# Minibinder mutations against L-threonylcarbamoyladenylate synthase

The target is L-threonylcarbamoyladenylate synthase from Mycoplasmatota, possibly a single domain of it.

Target sequence: MIKFYFIIMNMNKFKDVFIVSTDTVTGIGISIHHENPNLLYELKNRPKNKKIAIVVGSIEQARKMPFWNEKAEAFANILWPGAVTLIVNDQAIRMPNCKKLQDFIIDEGPFFLTSANKSGEDPIEINNAQKIFPEVTKIYNFCKGNGKSSIIIDIETKKRLR

Starting minibinder: MDEKIFKILEDIAEAVEIFFDDKKLSKKFKKKMKKVKKGDPKEALEDLLEFFERYVKKYGGETGDTEEKILSLWLLVVIKKWMKALFEEFKKKK

In silico complex, binder last:
Amino acid sequence: MIKFYFIIMNMNKFKDVFIVSTDTVTGIGISIHHENPNLLYELKNRPKNKKIAIVVGSIEQARKMPFWNEKAEAFANILWPGAVTLIVNDQAIRMPNCKKLQDFIIDEGPFFLTSANKSGEDPIEINNAQKIFPEVTKIYNFCKGNGKSSIIIDIETKKRLR
Amino acid sequence: MDEKIFKILEDIAEAVEIFFDDKKLSKKFKKKMKKVKKGDPKEALEDLLEFFERYVKKYGGETGDTEEKILSLWLLVVIKKWMKALFEEFKKKK
């Protein structure tokens, strides 16, 4: 009986997806190095033309990204950690203002992370995560968010998008 | 003045203009930055910090809607910390 349940849990294709509290809204994510990051699009029923932000735990992790540049470095040093997402060469990236989440990302590596909700719905409270995403077994409650999405700044077009 | 410090101030001015979409505020920052470059840099930097602190107070607590207040206060507090660090670094070089 217990061995059979263990086998079923290992067959869960969403086993590497997680839900996490942030300084903004509750997020759902997967490692940027995962072989199938499209699992997030499937879980959220999200259009594939909508890109997903990368979260980093430090500016050093952001520097390792191939899209990183000198303007991104300048803005990140001013605005991060914080509720500001930068679009750098068409890739959204943020360092959240949540120390435990930062430490987790430093230890585990950067993630694709987006709001934890079905497409078109409001983000969830983390305590309701299992009800809404029963396929996701990894849930990390690191900090209390402010309930507001991050600000998005495109550093190339010099526009605030939200 | 140290070119590194001036570059950081330019980047702050650009971020403020983009974040608030407020060209009047951006013009005021740029005007004060020119004073820092040409005039008495200590007095000009203190002037810029005082201007920025009044802006934080105005948008962080007393005007605007609740969502805008929260985001504005957070961003302005972060920028204020950078401005204070720059002022202390400048004072050390005197």

All structures and binding outcomes here are computational predictions, and none has been measured.

## 1. Ile18His/Leu71Ala

Binder Ile18, in helix 1, became a more polar histidine, and Leu71, in helix 4, shrank to alanine. The starting design could not be placed reliably on the target, so neither residue had known partners. As modeled, the pair appeared to impair binding. The placement stayed uncertain, leaving no contacts to explain the decline.

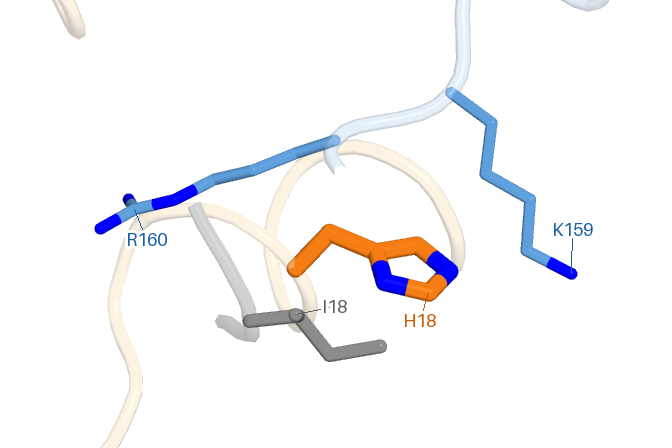
Ile18His near target Lys159 and Arg160, with the old binder overlaid on the new pose, the old side chain gray, the new one orange and target residues blue. Throughout, dashed lines are the polar contacts of just the one model drawn; some don't hold up in repeat predictions, and the text doesn't count them.

## 2. Ile18Gln/Trp82Tyr

Again from the start, binder Ile18 became glutamine and Trp82, in helix 4, became the smaller aromatic tyrosine. Neither had established contacts. These mutations yielded a looser predicted binder. No dependable binding mode emerged, so the cause was unclear.

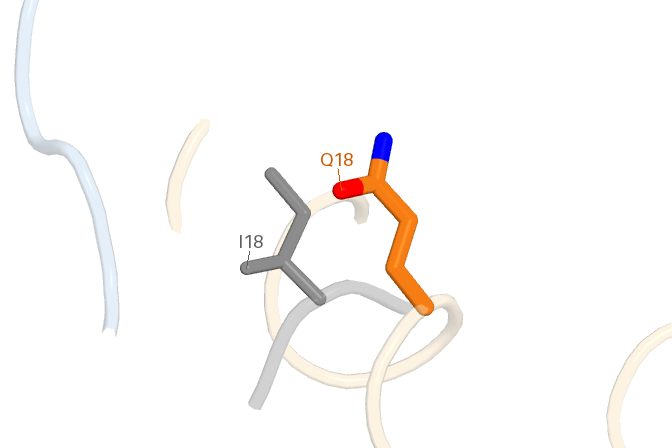
Ile18Gln, with the old binder overlaid and no target residue close enough to be drawn.

## 3. Glu14Thr/Ile79Leu

This design removed a negative charge from helix 1 and moved a side-chain branch in helix 4, both at binder positions without assigned partners. The computed interaction was weaker than at the start. The model again failed to settle on an interface that could show why.

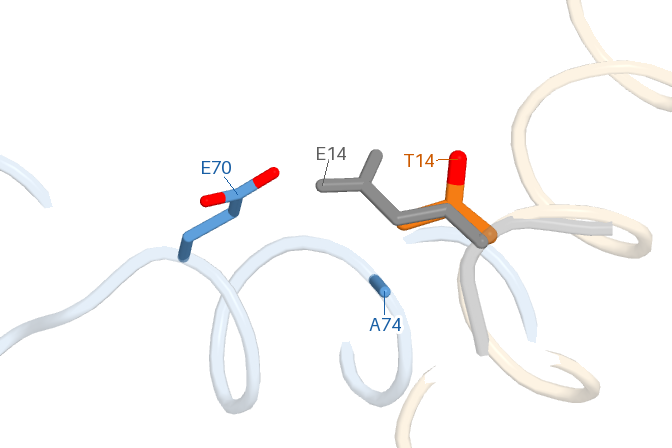
Glu14Thr near target Glu70 and Ala74, with the old binder overlaid.

## 4. Phe19Arg/Leu75His

Binder Phe19 in helix 1 and Leu75 in helix 4, both hydrophobic and without known contacts, became charged and polar, respectively. The modeled change appeared to impair binding. Losing nonpolar surface may have mattered, but the docking remained too uncertain to tell.

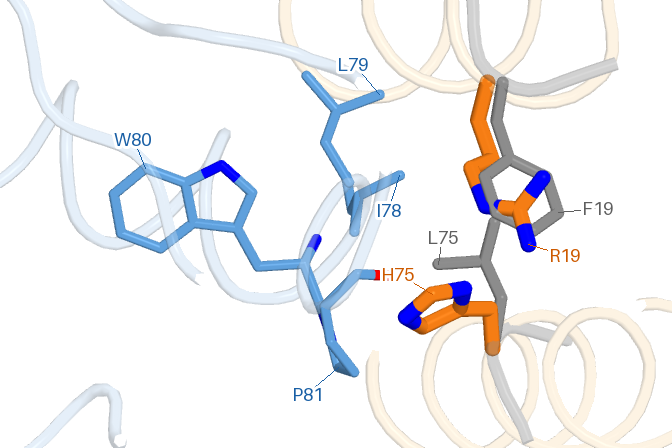
Leu75His and Phe19Arg with target Ile78, Leu79, Trp80 and Pro81, the old binder overlaid.

## 5. Ile18Val/Phe19Gln

Neighboring helix 1 residues, their partners still undefined, changed together: Ile18 lost a carbon and Phe19 traded its ring for an amide. The result was expected to bind more loosely than the start. It had no trustworthy placement either, and the contribution of each mutation was unknown.

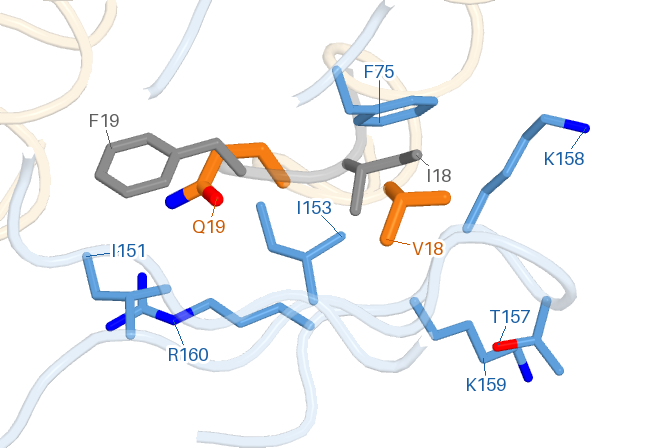
Ile18Val and Phe19Gln with target Phe75, Ile151, Ile153 and Thr157 through Arg160.

## 6. Asp11Ser/Ile12Lys

Binder helix 1 lost a negative charge at position 11 and gained a positive one at position 12. Neither original residue had identifiable contacts. In this variant, the predicted interaction was weakened. Its position on the target was unresolved, so no structural explanation was available.

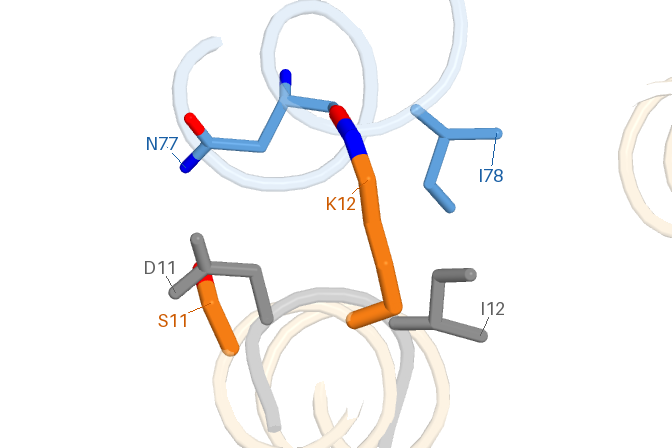
Asp11Ser and Ile12Lys near target Asn77 and Ile78, with the old binder overlaid.

## 7. Ala15Gln/Glu67Asp

Binder Ala15 in helix 1 became longer and polar, while Glu67 in helix 4 was shortened but kept its charge. Neither had defined partners. The modeled pair appeared to impair binding. There were still no reliable contacts to interpret, and the start remained the running best.

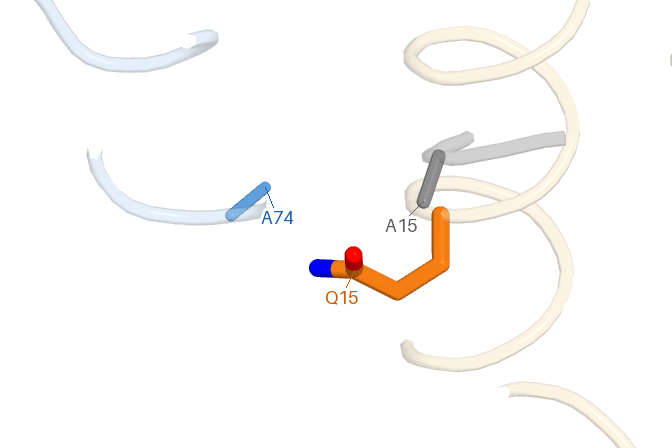
Ala15Gln near target Ala74, with the old binder overlaid.

## 8. Asp11Tyr/Trp74Asn

Binder helix 1 gained an aromatic ring in place of Asp11, and helix 4 exchanged bulky Trp74 for a small amide. The old residues had no established contacts. These mutations yielded a far tighter predicted binder, which became the running best.

An interface could now be described. Binder Tyr11 lay against Glu70, Lys71 and Ala74 on a target helix. Binder Asn74 touched target Ile78 and hydrogen-bonded to the backbone of Ile78 and Trp80. The tyrosine plausibly supplied a broad contact surface, while the asparagine may have fitted where tryptophan could not. Because they arrived together, neither could take the credit alone.

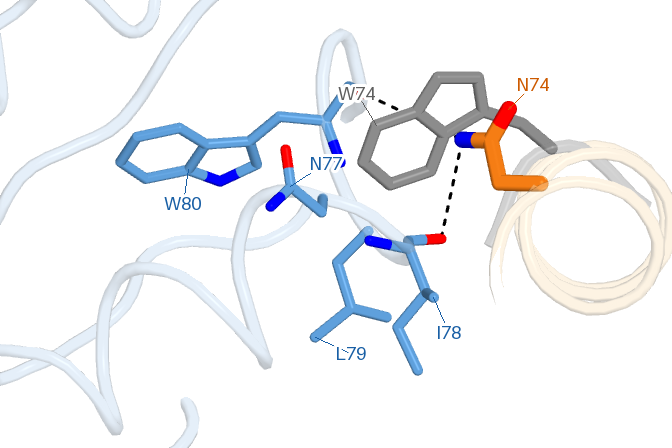
Trp74Asn with target Asn77, Ile78, Leu79 and Trp80, the old binder overlaid.

## 9. Tyr11Asp/Val16Tyr

Binder Tyr11, which covered target Glu70, Lys71 and Ala74, reverted to aspartate. Val16, also in helix 1 and only grazing target Ile78, became tyrosine. The computed interaction was greatly weakened, and design 8 remained the running best.

Asp11 formed a salt bridge with target Lys71 and still touched Ala74, but Tyr16 found no stable partner. Elsewhere, binder Glu14 gained a salt bridge to target Lys158 and binder Phe19 reached target Val84. However, binder Asn74 lost its backbone hydrogen bonds, and binder Lys4 lost its salt bridge to target Glu70. The new charge pairs apparently could not replace the ring and the lost bonds, although Tyr16 may also have interfered.

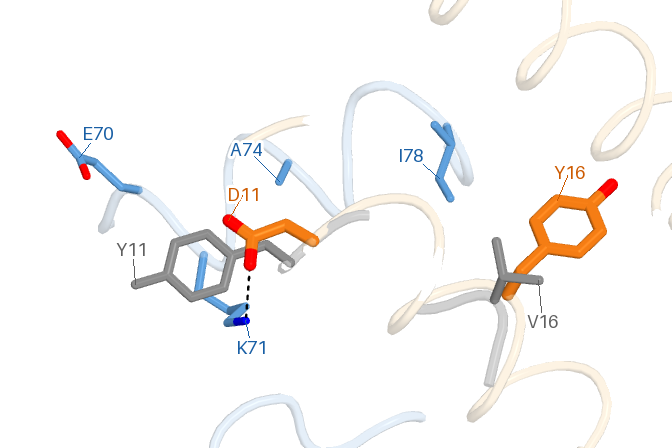
Tyr11Asp and Val16Tyr with target Glu70, Lys71, Ala74 and Ile78.

## 10. Ile70Phe/Asn74Phe

Two phenylalanines entered binder helix 4. Ile70 had only brushed target Ile78, Leu79, Pro81 and Asn97, whereas Asn74 had bonded to the backbone of target Ile78 and Trp80. The modeled change appeared to impair binding severely, and it was not kept.

The binder shifted. Both rings reached target Ile151, and Phe74 also met Leu79 and Val84. New contacts included a salt bridge from binder Glu67 to target Arg160, but binder Lys4 and Tyr11 left target Glu70, and binder Glu14 left target Phe75. Phenylalanine's side chain cannot make asparagine's hydrogen bonds, and the added bulk probably pulled helix 1 out of position.

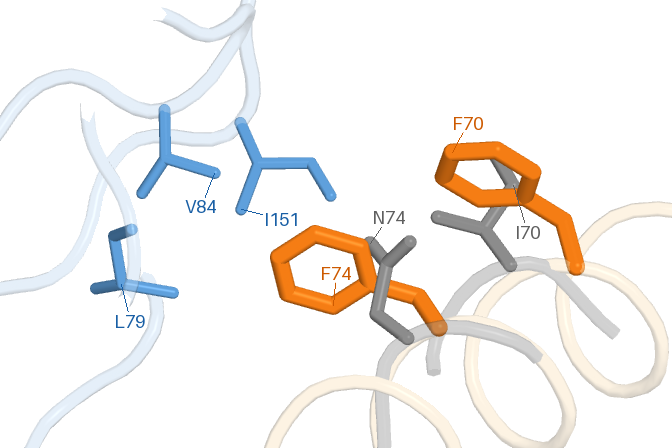
Asn74Phe and Ile70Phe with target Leu79, Val84 and Ile151, the old binder overlaid.

## 11. Tyr11Phe/Glu14Ile

Binder Tyr11, resting on target Glu70, Lys71 and Ala74, lost its hydroxyl. One turn along helix 1, isoleucine replaced Glu14, which had formed a salt bridge with target Lys71 and touched Phe75 and Lys158. The pair yielded a far looser predicted binder than design 8.

The model could no longer place the binder reliably. Removing both polar groups beside the target's lysines may have left that patch poorly matched, but no contacts were available to confirm this.

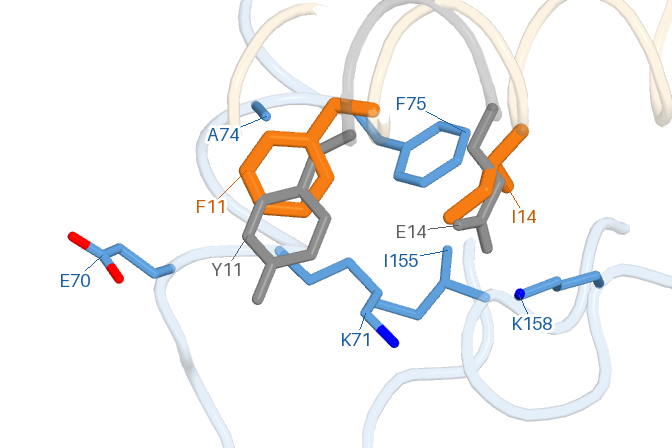
Tyr11Phe and Glu14Ile with target Glu70, Lys71, Ala74, Phe75, Ile155 and Lys158.

## 12. Ala15Val/Glu67Asn

Binder Ala15, in helix 1 against target Phe75 and Ile78, grew to valine. Glu67, in helix 4 against target Ala83, became a shorter, neutral asparagine. The predicted interaction was strengthened, making this the running best.

Val15 kept both partners and added target Leu79. Asn67 retained Ala83 and hydrogen-bonded to a target loop, at Asn146 and the backbone of Lys148 and Ser149. The binder moved, bringing its Glu14, Ile18 and Glu68 to target Lys158, Lys159 and Arg160, respectively. Binder Lys4 and Tyr11 gave up target Glu70, and binder Phe19 left target Leu79.

Valine likely filled the hydrophobic patch better. An amide can donate hydrogen bonds as well as accept them, which may have suited the loop better than either acid tried at position 67. The two contributions were not separated.

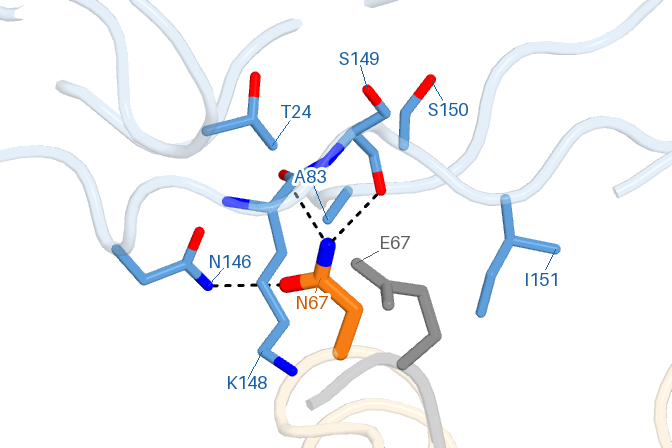
Glu67Asn with target Thr24, Ala83, Asn146 and Lys148 through Ile151, the old binder overlaid.

## 13. Tyr11Phe/Val78Gln

Binder Tyr11, now against target Lys71, Ala74 and Phe75, became phenylalanine. Binder Val78, in helix 4 against target Ile78, became glutamine. As modeled, these mutations appeared to impair binding, so design 12 stayed the running best.

Phe11 exchanged target Lys71 for Ile78. Gln78 still touched target Ile78 and added a hydrogen bond to its backbone, and binder Thr66 met target Asn146. Meanwhile, binder Glu14 lost target Lys71 and Phe75, and binder Leu71 lost target Ile151. The tyrosine hydroxyl may have helped hold helix 1 beside the lysine, although Tyr11Phe was never tested alone.

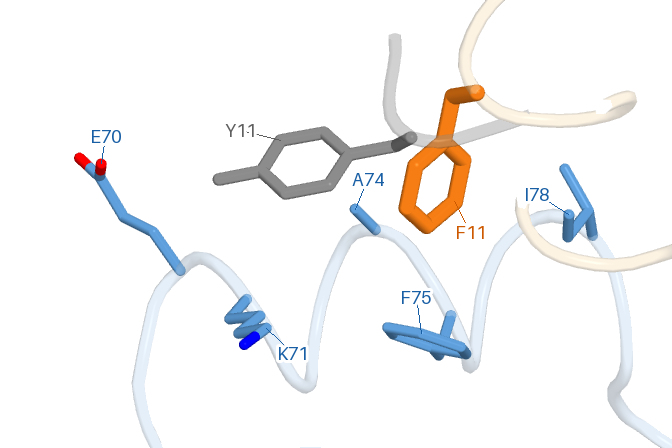
Tyr11Phe with target Glu70, Lys71, Ala74, Phe75 and Ile78.

## 14. Glu14Gln/Thr66Ile

Binder Glu14, which formed salt bridges with target Lys71 and Lys158 and touched Phe75, became neutral glutamine. Thr66 in helix 4, scarcely reaching target Asn146, became isoleucine. The pair yielded a tighter predicted binder and became the running best.

Gln14 hydrogen-bonded to target Lys71 and stayed against Phe75, while Ile66 made fuller contact with Asn146. Binder Phe19 gained target Arg160, and binder Leu71 gained target Leu79. The salt bridges were therefore dispensable in this combination. Glutamine may have preserved useful reach and polarity without holding a charge beside an aromatic ring, though the gain could equally have come from Ile66.

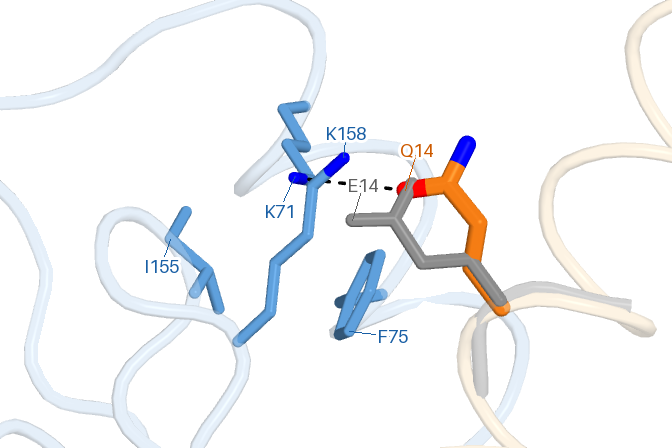
Glu14Gln with target Lys71, Phe75, Ile155 and Lys158.

## 15. Phe19Leu/Asn67Gln

Binder Phe19, which lay against target Ile151 and Arg160, became leucine. Asn67, which touched target Ala83 and bonded to Asn146, Lys148 and Ser149, was lengthened to glutamine. The computed interaction was weakened, and the mutations were not kept.

Leu19 preserved a backbone hydrogen bond to target Arg160 but lost the ring's packing. Gln67 still bonded to Asn146 and the Lys148 backbone and leaned on Lys148 and Ile151, but it lost Ala83 and Ser149. Binder Leu71 also left target Ile151. Leucine was probably too small, glutamine too long, or both.

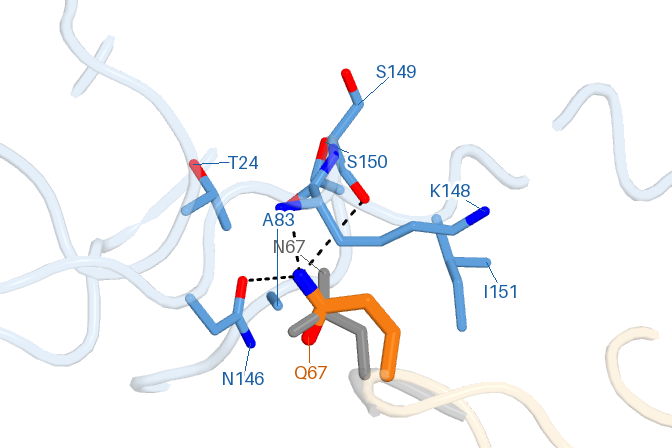
Asn67Gln with target Thr24, Ala83, Asn146 and Lys148 through Ile151.

## The resulting design and what the target favors

Design 14 was the best overall, with a confidently modeled interface and far stronger predicted binding than the start. It carried Asp11Tyr/Glu14Gln/Ala15Val/Thr66Ile/Glu67Asn/Trp74Asn.

Final sequence: MDEKIFKILEYIAQVVEIFFDDKKLSKKFKKKMKKVKKGDPKEALEDLLEFFERYVKKYGGETGDINEKILSLNLLVVIKKWMKALFEEFKKKK

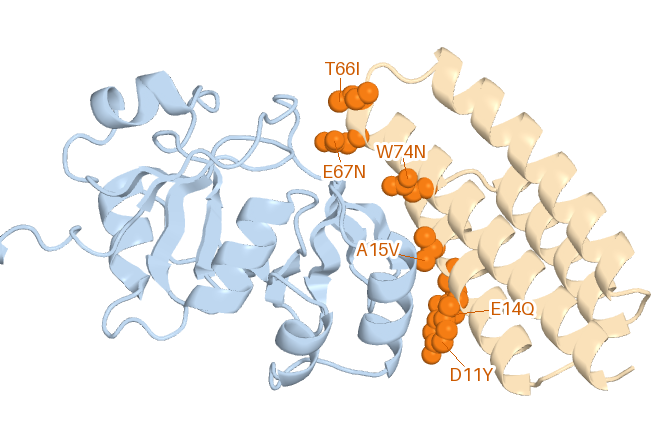
The final complex, with the target pale blue, the binder pale orange and side chains that differ from the start shown as orange spheres.

The predictions favored hydrophobic coverage of target Phe75, Ile78 and Leu79, supplied by binder Ile12, Val15, Ile18, Leu71 and Val78. Beside target Lys71, they favored tyrosine at binder position 11 and a long polar side chain at 14, preferably glutamine. Binder Ile18 and aromatic Phe19 covered the target strands bearing Ile151, Ile153 and Lys158 through Arg160. Salt bridges joined binder Lys7 to target Glu70 and binder Glu68 to target Arg160.

At the target loop from Asn146 to Ser149, the models preferred a short amide at binder position 67, with isoleucine at 66. Asparagine was also favored over large aromatics at binder position 74, although it was no longer among the final contacts.

All mutations came in pairs, so these preferences remain inferences. The predictions argued against aromatic bulk at binder positions 70 and 74, removing the polar groups at 11 and 14 together, and giving up the ring at 11 or 19. An added salt bridge or hydrogen bond did not improve predicted binding when the surrounding fit deteriorated.